Researcher: The target is the YjcQ protein from Bacillota, with this sequence: MDNFKIIYKILKTLEKAMDYDEFDARLISAETLGVSQNRWEAIMVMLQDEGYIEGISYVKSMGMRGVKLIDLKITLKGLEYLEENSFMKKAANLAKGIADLIP

The starting minibinder is: QSFYEYFLSQGLGPILELAKPAYKKLNPDEEEDEEEINEDVAFLLEIIKLDDPKLFKKLAKKAAQ

Modelled complex:
């Protein structure tokens, strides 16, 4: 699985979630993204450390470990990443190409 | 599980099969094997679904007809 596709899906999902009061975190769970829990947690920590998201807490103590979602949000830096990334442009072009093939 | 396999499990095979030739037409110089194409197409379809779910549903329905 391509890590940058996983990152893009996380950030895009959080960007769309800005329109709503509540967010279903299962939409970007490790299971939904098709990655191990350890990889998902590493990606989430990395995204927060680099300033793309906020509102997570990483706990590693006796009998308790993992990422907790306190108030998960995308940051301005995360929005800039989505804007500069070519995936959305490629997706839009594909949608148009599909529509052109349908009679 | 990959994006492609997940997408097939959701009954979205028809839009995947329509999307592959559209993808190849848009990316004629890409040197990708079939598994890479399947994964890239499935990923882009997921982005369409996230960005415009009404458009995605319309396209998926027409692809199945």
């Amino acid at each position: 699985m391509d890590n940058f596709k996983i990152i893009y899906k996380i950030l895009k999902t959080l960007e769309k979630a800005m329109d709503y009061d509540e967010f279903d975190a299962r939409l970007i769970s490790a299971e939904t993204l098709g990655v191990s829990q350890n990889r998902w947690e590493a990606i989430m920590v990395m995204l927060q450390d680099e300033g793309y998201i906020e509102g997570i807490s990483y706990v590693k103590s006796m009998g308790m470990r993992g990422v907790k979602l306190i108030d998960l949000k995308i940051t301005l830096k995360g929005l800039e990443y989505l804007e500069e990334n070519s995936f959305m442009k490629k997706a839009a072009n594909l949608a148009k190409g599909i529509a052109d093939l349908i009679p | 599980q990959s994006f492609y396999e997940y997408f097939l499990s959701q009954g979205l095979g028809p839009i995947l099969e329509l999307a592959k030739p559209a993808y190849k037409k848009l990316n004629p110089d890409e040197e990708e094997d079939e598994e890479e194409i399947n994964e890239d197409v499935a990923f882009l379809l997921e982005i369409i679904k996230l960005d415009d779910p009404k458009l995605f549903k319309k396209l998926a329905k027409k692809a199945a007809q």

Modeller: Every structure and binding outcome here is computed, not measured.

Researcher: The first mutant carries Ala22Phe and Phe43Val. Ala22 lies against the target's Gly97 and Ile98, and Phe43 against its Lys5, Tyr8 and Phe87. Is this a weaker or stronger partner?

Modeller: Far weaker, the prediction suggests, with no reliable bound structure. A ring at 22 may not fit so close to the target's helix, while valine may leave a hollow at 43. The starting design remains our template.

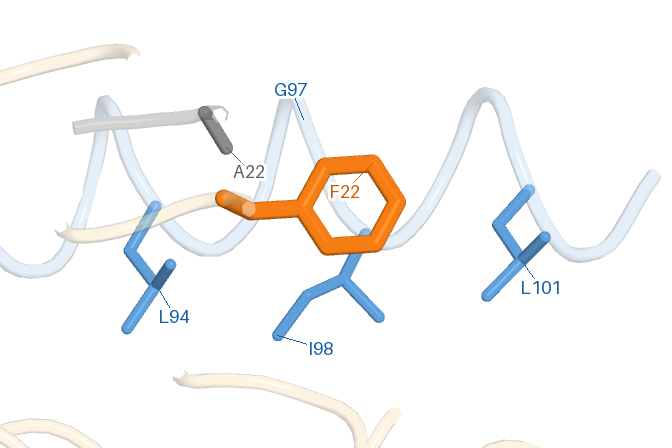
Ala22Phe near the target's Gly97 and Ile98, with the old side chain gray, the new one orange and target residues blue. Dashes in these pictures mark polar contacts in a single prediction; the discussion ignores those that don't recur across predictions.

Researcher: I only have budget for improvements. Does Lys24Arg with Ile47Met qualify? Lys24 has no lasting target contact, while Ile47, in helix 3, touches the target's Tyr8, Met88 and Ala91.

Modeller: It qualifies: predicted binding rises, and this becomes the template. Met47 trades the target's Ala91 for Lys9, while Arg24 makes no lasting contact. Methionine's flexible reach is the likelier explanation, though the swaps aren't separated.

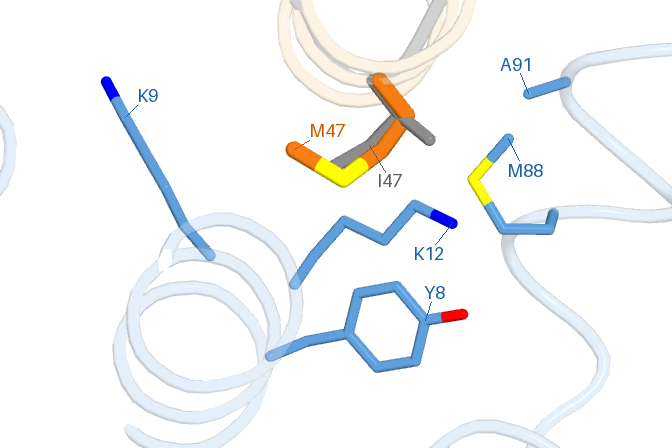
Ile47Met among the target's Tyr8, Lys9, Met88 and Ala91.

Researcher: Good or bad for binding: Phe43Asp with Leu59Ser? Phe43 sits by the target's aromatic pair, and Leu59, in helix 4, covers its Ala95, Ile98 and Ala99.

Modeller: Very bad, as modelled, and no convincing complex emerges. Both swaps put small polar groups against greasy surfaces, probably sacrificing hydrophobic burial.

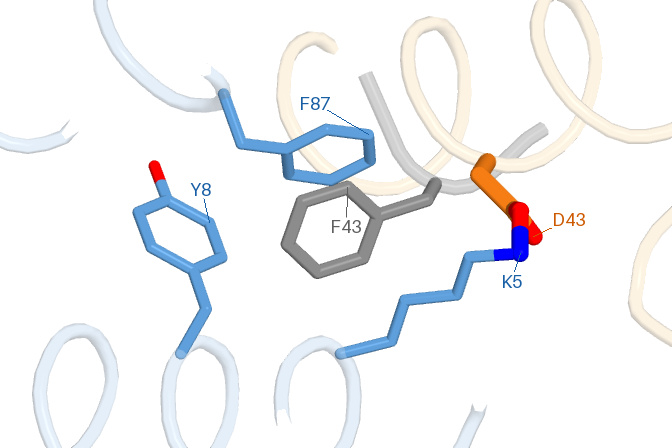
Phe43Asp beside the target's Lys5, Tyr8 and Phe87.

Researcher: What happens with Tyr23Ile and Lys62Ile? Tyr23 grazes the target's Leu94, and Lys62 rests on its Ile102.

Modeller: Predicted binding stays about level, so the template stands. Both isoleucines keep those contacts. At 62, lysine's carbon stem may already supply what a hydrophobic residue offers.

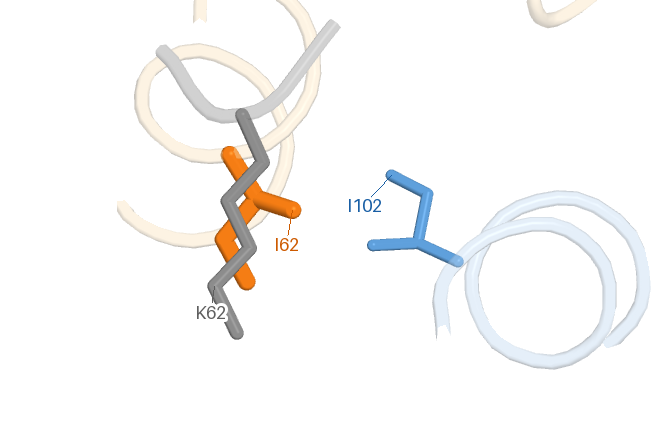
Lys62Ile beside the target's Ile102.

Researcher: Do Phe3Leu and Glu46Val make a weaker or stronger partner? Phe3, in helix 1, touches the target's Met1 and Lys9, and Glu46 forms a salt bridge with that lysine.

Modeller: Much weaker, by prediction. Leu3 reaches only the target's Met1, and Val46 touches Lys9 but cannot pair with its charge. Losing both the ring and the acid around that lysine plausibly explains it.

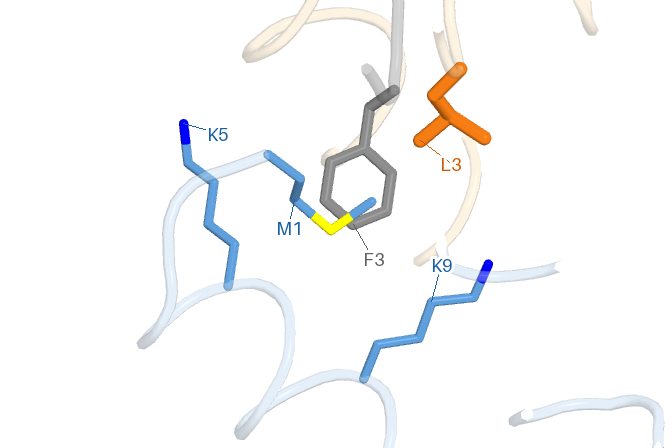
Phe3Leu near the target's Met1, Lys5 and Lys9.

Researcher: Does Asp40Gly with Leu44Trp earn a place in my budget? Asp40 forms a salt bridge with the target's Lys5, and Leu44 nestles against its Lys90, Ala91 and Leu94.

Modeller: It doesn't; predicted binding falls sharply. Glycine forfeits the bridge and may loosen helix 3. Trp44 gains the target's Phe87 but loses Leu94, and its bulk may displace the binder's Phe43 and Met47, which each lose a contact.

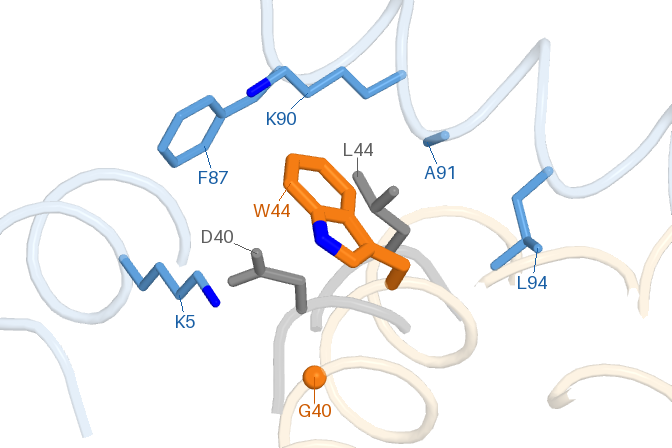
Leu44Trp and Asp40Gly with the target's Lys5, Phe87, Lys90, Ala91 and Leu94.

Researcher: Is Pro21Tyr with Phe43Tyr good or bad? Pro21 touches the target's Leu101, and Phe43 its Lys5, Tyr8 and Phe87.

Modeller: Very bad, the model says. Tyr21 still touches the target's Leu101. Tyr43 hydrogen-bonds to the backbone of the target's Lys5 but loses Tyr8. Accommodating the hydroxyl may shift the ring, though replacing the proline could also contribute.

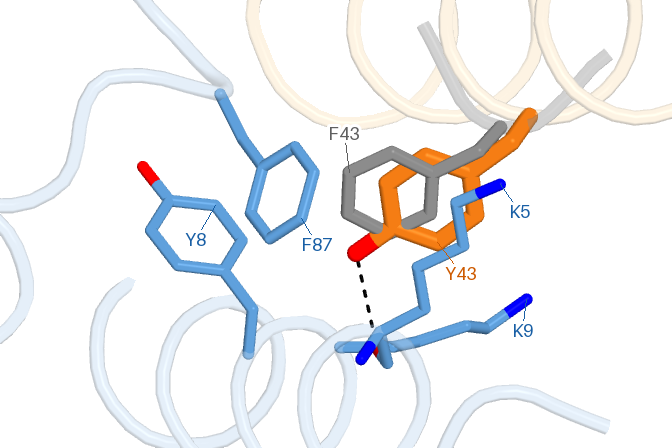
Phe43Tyr among the target's Lys5, Tyr8, Lys9 and Phe87.

Researcher: What do Leu26Asn and Leu59Val do? Leu26, in helix 2, leans on the target's Asn93, and Leu59 on its Ala95, Ile98 and Ala99.

Modeller: Binding is predicted to deteriorate. Asn26 adds a hydrogen bond to the backbone of the target's Asn93, but Val59 only brushes its Ile98 and Ile102. Valine seems too short for leucine's job.

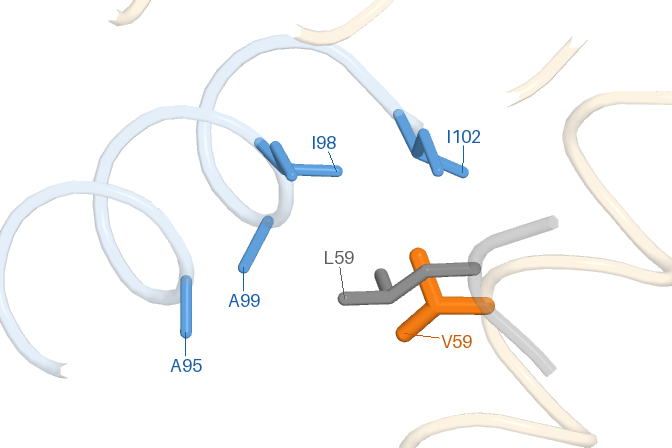
Leu59Val near the target's Ala95, Ile98, Ala99 and Ile102.

Researcher: Weaker or stronger with Leu18Lys and Leu26Gln? Leu18 covers the target's Ile98, Leu101 and Ile102, and Leu26 meets its Asn93.

Modeller: Stronger, it appears from the prediction, and this becomes the template. Gln26 hydrogen-bonds to the backbone of the target's Asn93 and Leu94, while Lys18 only skims its Ile98 and Leu101. The new bonds may outweigh the lost packing, though neither swap appears alone.

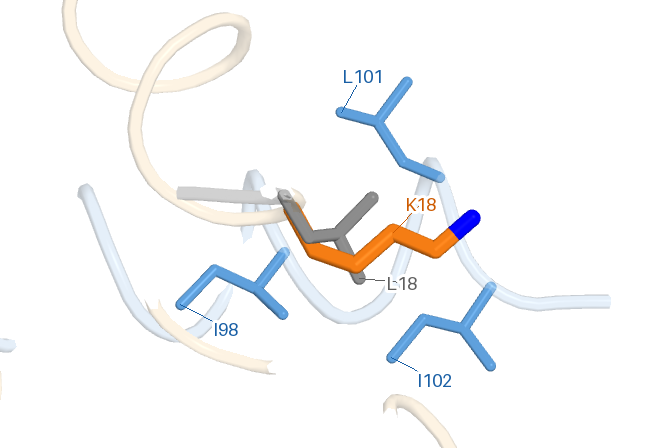
Leu18Lys near the target's Ile98, Leu101 and Ile102.

Researcher: Would Gln26Asn with Ile48Leu qualify for funding? Gln26 makes those two backbone bonds, and Ile48 touches the target's Ala91 and Ala95.

Modeller: It wouldn't; predicted binding is essentially flat. Asn26 keeps only the bond to the target's Asn93, and Leu48 only the contact with its Ala95. These conservative swaps seem tolerated, so the second hydrogen bond may be dispensable.

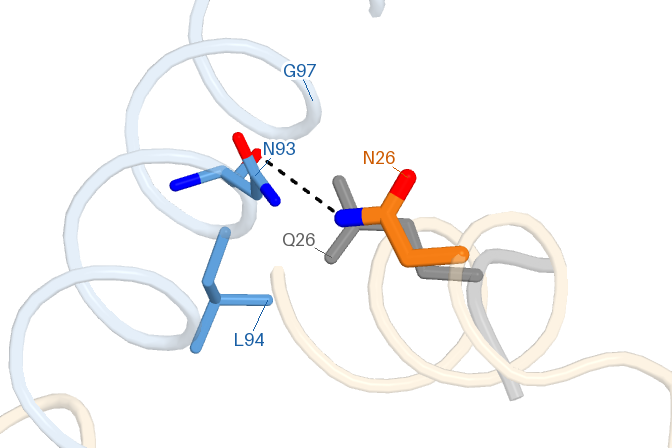
Gln26Asn beside the target's Asn93, Leu94 and Gly97.

Researcher: Good or bad: Ala19Ile with Leu45Ile? Both original residues touch the target's Leu94, and Ala19 also meets its Ile98.

Modeller: Decidedly bad, as computed. Ile19 keeps its partners, but Ile45 loses steady contact, and the binder's Phe3 and Glu46 each lose some packing. Extra bulk at 19 or branching near the backbone at 45 may disturb how the helices sit.

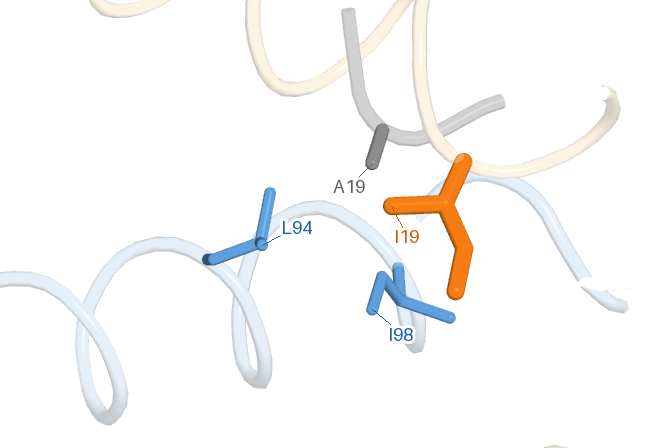
Ala19Ile against the target's Leu94 and Ile98.

Researcher: What happens with Pro21Ile and Asp40Asn? Pro21 rests on the target's Leu101, and Asp40 pairs with its Lys5.

Modeller: Modelled binding declines. Ile21 keeps its contact, while Asn40 turns the salt bridge into a hydrogen bond. The missing charge is a plausible cause, but so is the missing proline.

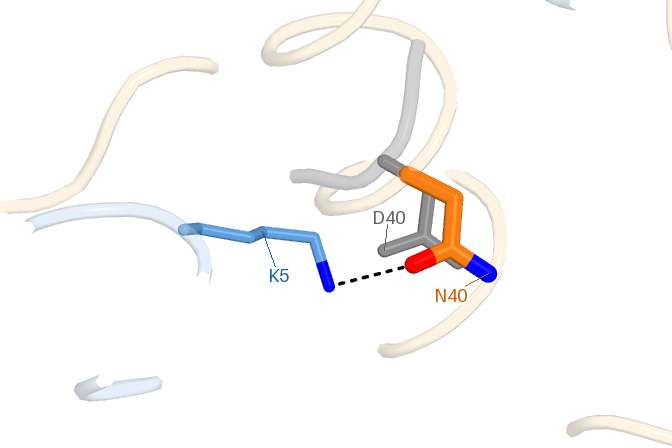
Asp40Asn beside the target's Lys5.

Researcher: Is a mutant with Leu44Arg and Asp51Gln weaker or stronger? Leu44 contacts the target's Lys90, Ala91 and Leu94. Asp51 forms a salt bridge with its Lys12, touches Met88 and makes a backbone hydrogen bond with Lys16.

Modeller: Far weaker, in the prediction. Arg44 keeps the packing but brings positive charge close to the target's Lys90. Gln51 hydrogen-bonds to its Lys12, losing the bridge and the Lys16 bond. Both swaps probably clash with this lysine-rich surface's preference for acids.

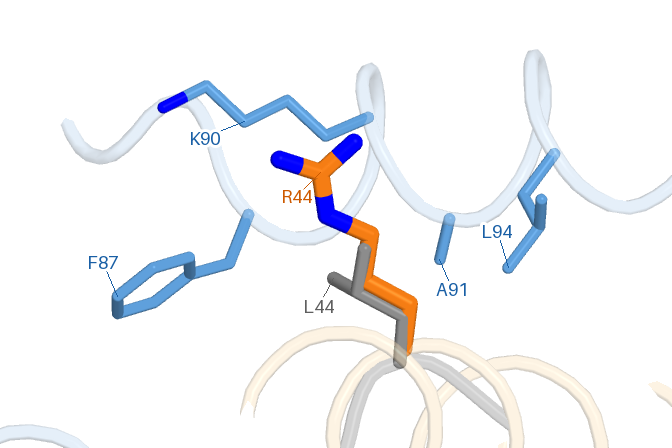
Leu44Arg among the target's Phe87, Lys90, Ala91 and Leu94.

Researcher: Should I budget for Phe43Met with Ile48Phe? Phe43 adjoins the target's Lys5, Tyr8 and Phe87, and Ile48 its Ala91 and Ala95.

Modeller: No; predicted binding drops steeply, with no dependable docking. Methionine lacks the flat aromatic face, and a ring at 48 may be too large to sit against the target's alanines.

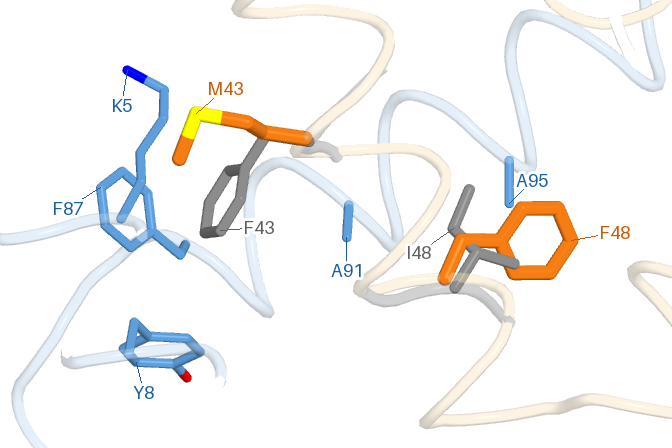
Phe43Met and Ile48Phe, laid onto the template's pose, with the target's Lys5, Tyr8, Phe87, Ala91 and Ala95.

Researcher: Are Glu31Asp and Glu46Asp good or bad? Glu31 is in a loop without steady target contact, and Glu46 both lies against and charge-pairs with the target's Lys9.

Modeller: Good, as predicted, and this becomes the template. Asp46 keeps the salt bridge without the packing, and Asp31 still has no steady partner. The contacts don't explain the gain.

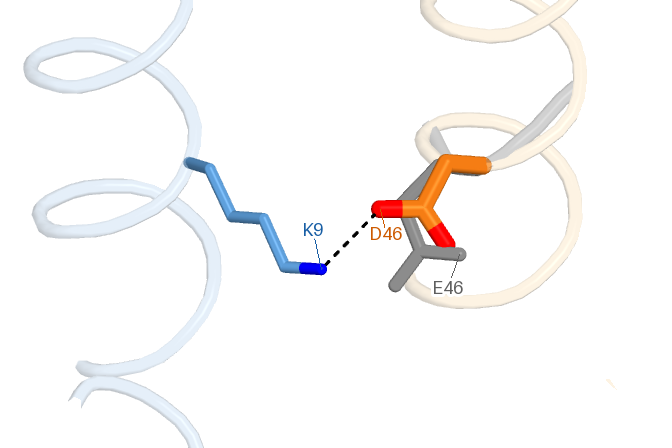
Glu46Asp beside the target's Lys9.

Researcher: What follows from Phe3Ala with Asp40Asn? Phe3 now touches the target's Lys5, Ile6 and Lys9, and Asp40 bridges to Lys5.

Modeller: Binding is expected to weaken. Ala3 has no stable contact, and Asn40 again offers only a hydrogen bond. Both mutants carrying Asn40 score lower in the predictions, which suggests the charge matters, although losing the ring may contribute here.

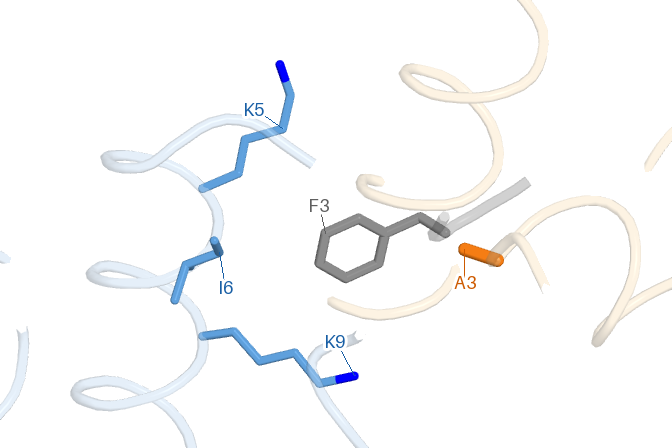
Phe3Ala near the target's Lys5, Ile6 and Lys9.

Researcher: Weaker or stronger with Gln26Ser and Phe43Val? Gln26 bonds to the backbone of the target's Asn93 and Leu94, and Phe43 meets its Lys5, Tyr8 and Phe87.

Modeller: Much weaker, computationally, with no trustworthy binding arrangement. Serine may be too short to reach, but Val43 is the stronger suspect, since every mutant replacing Phe43 fares far worse.

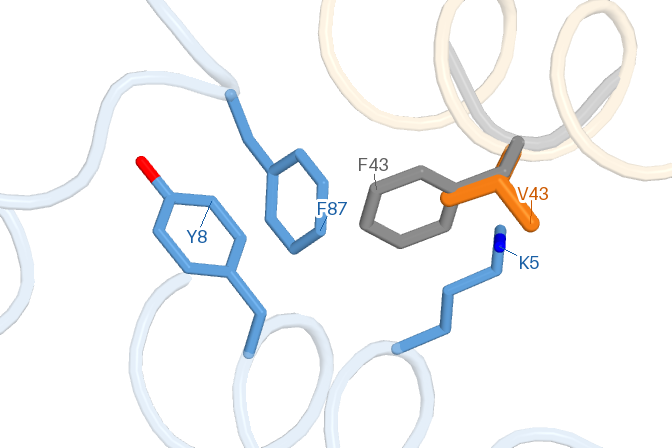
Phe43Val, laid onto the template's pose, with the target's Lys5, Tyr8 and Phe87.

Researcher: Which design comes out best overall?

Modeller: The template carrying Leu18Lys, Lys24Arg, Leu26Gln, Glu31Asp, Glu46Asp and Ile47Met. It has a confidently modelled interface and is predicted to bind far better than the start: QSFYEYFLSQGLGPILEKAKPAYRKQNPDEDEDEEEINEDVAFLLDMIKLDDPKLFKKLAKKAAQ

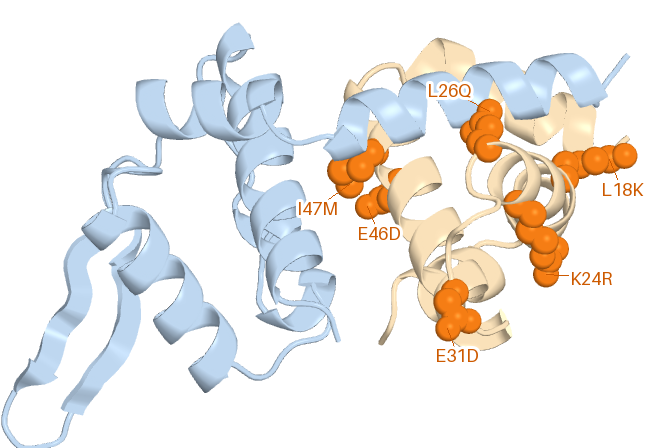
The final complex, with the target pale blue, the binder pale orange and side chains that differ from the start as orange spheres.

Researcher: What does this target want from a binder?

Modeller: The predictions favor a hydrophobic face on helix 3, bordered by acids. Phe43 meets the target's Tyr8 and Phe87, flexible Met47 spans its Tyr8, Lys9 and Met88, and medium aliphatic residues at 44, 45 and 48 cover its Ala91, Leu94 and Ala95. The binder's Asp40, Asp46 and Asp51 pair with the target's Lys5, Lys9 and Lys12, respectively.

Around that core, they favor keeping the binder's Phe3 and Leu59, small residues at 19 and 22, and an amide at 26 that reaches the target's backbone. Lysine is tolerated at 18 and 62.

They argue against replacing Phe43 or Pro21, neutralizing the acids, shortening Leu59, adding bulky rings at 44 or 48, and placing positive charge near the target's Lys90. Because all swaps come in pairs, each preference for a single position remains an inference.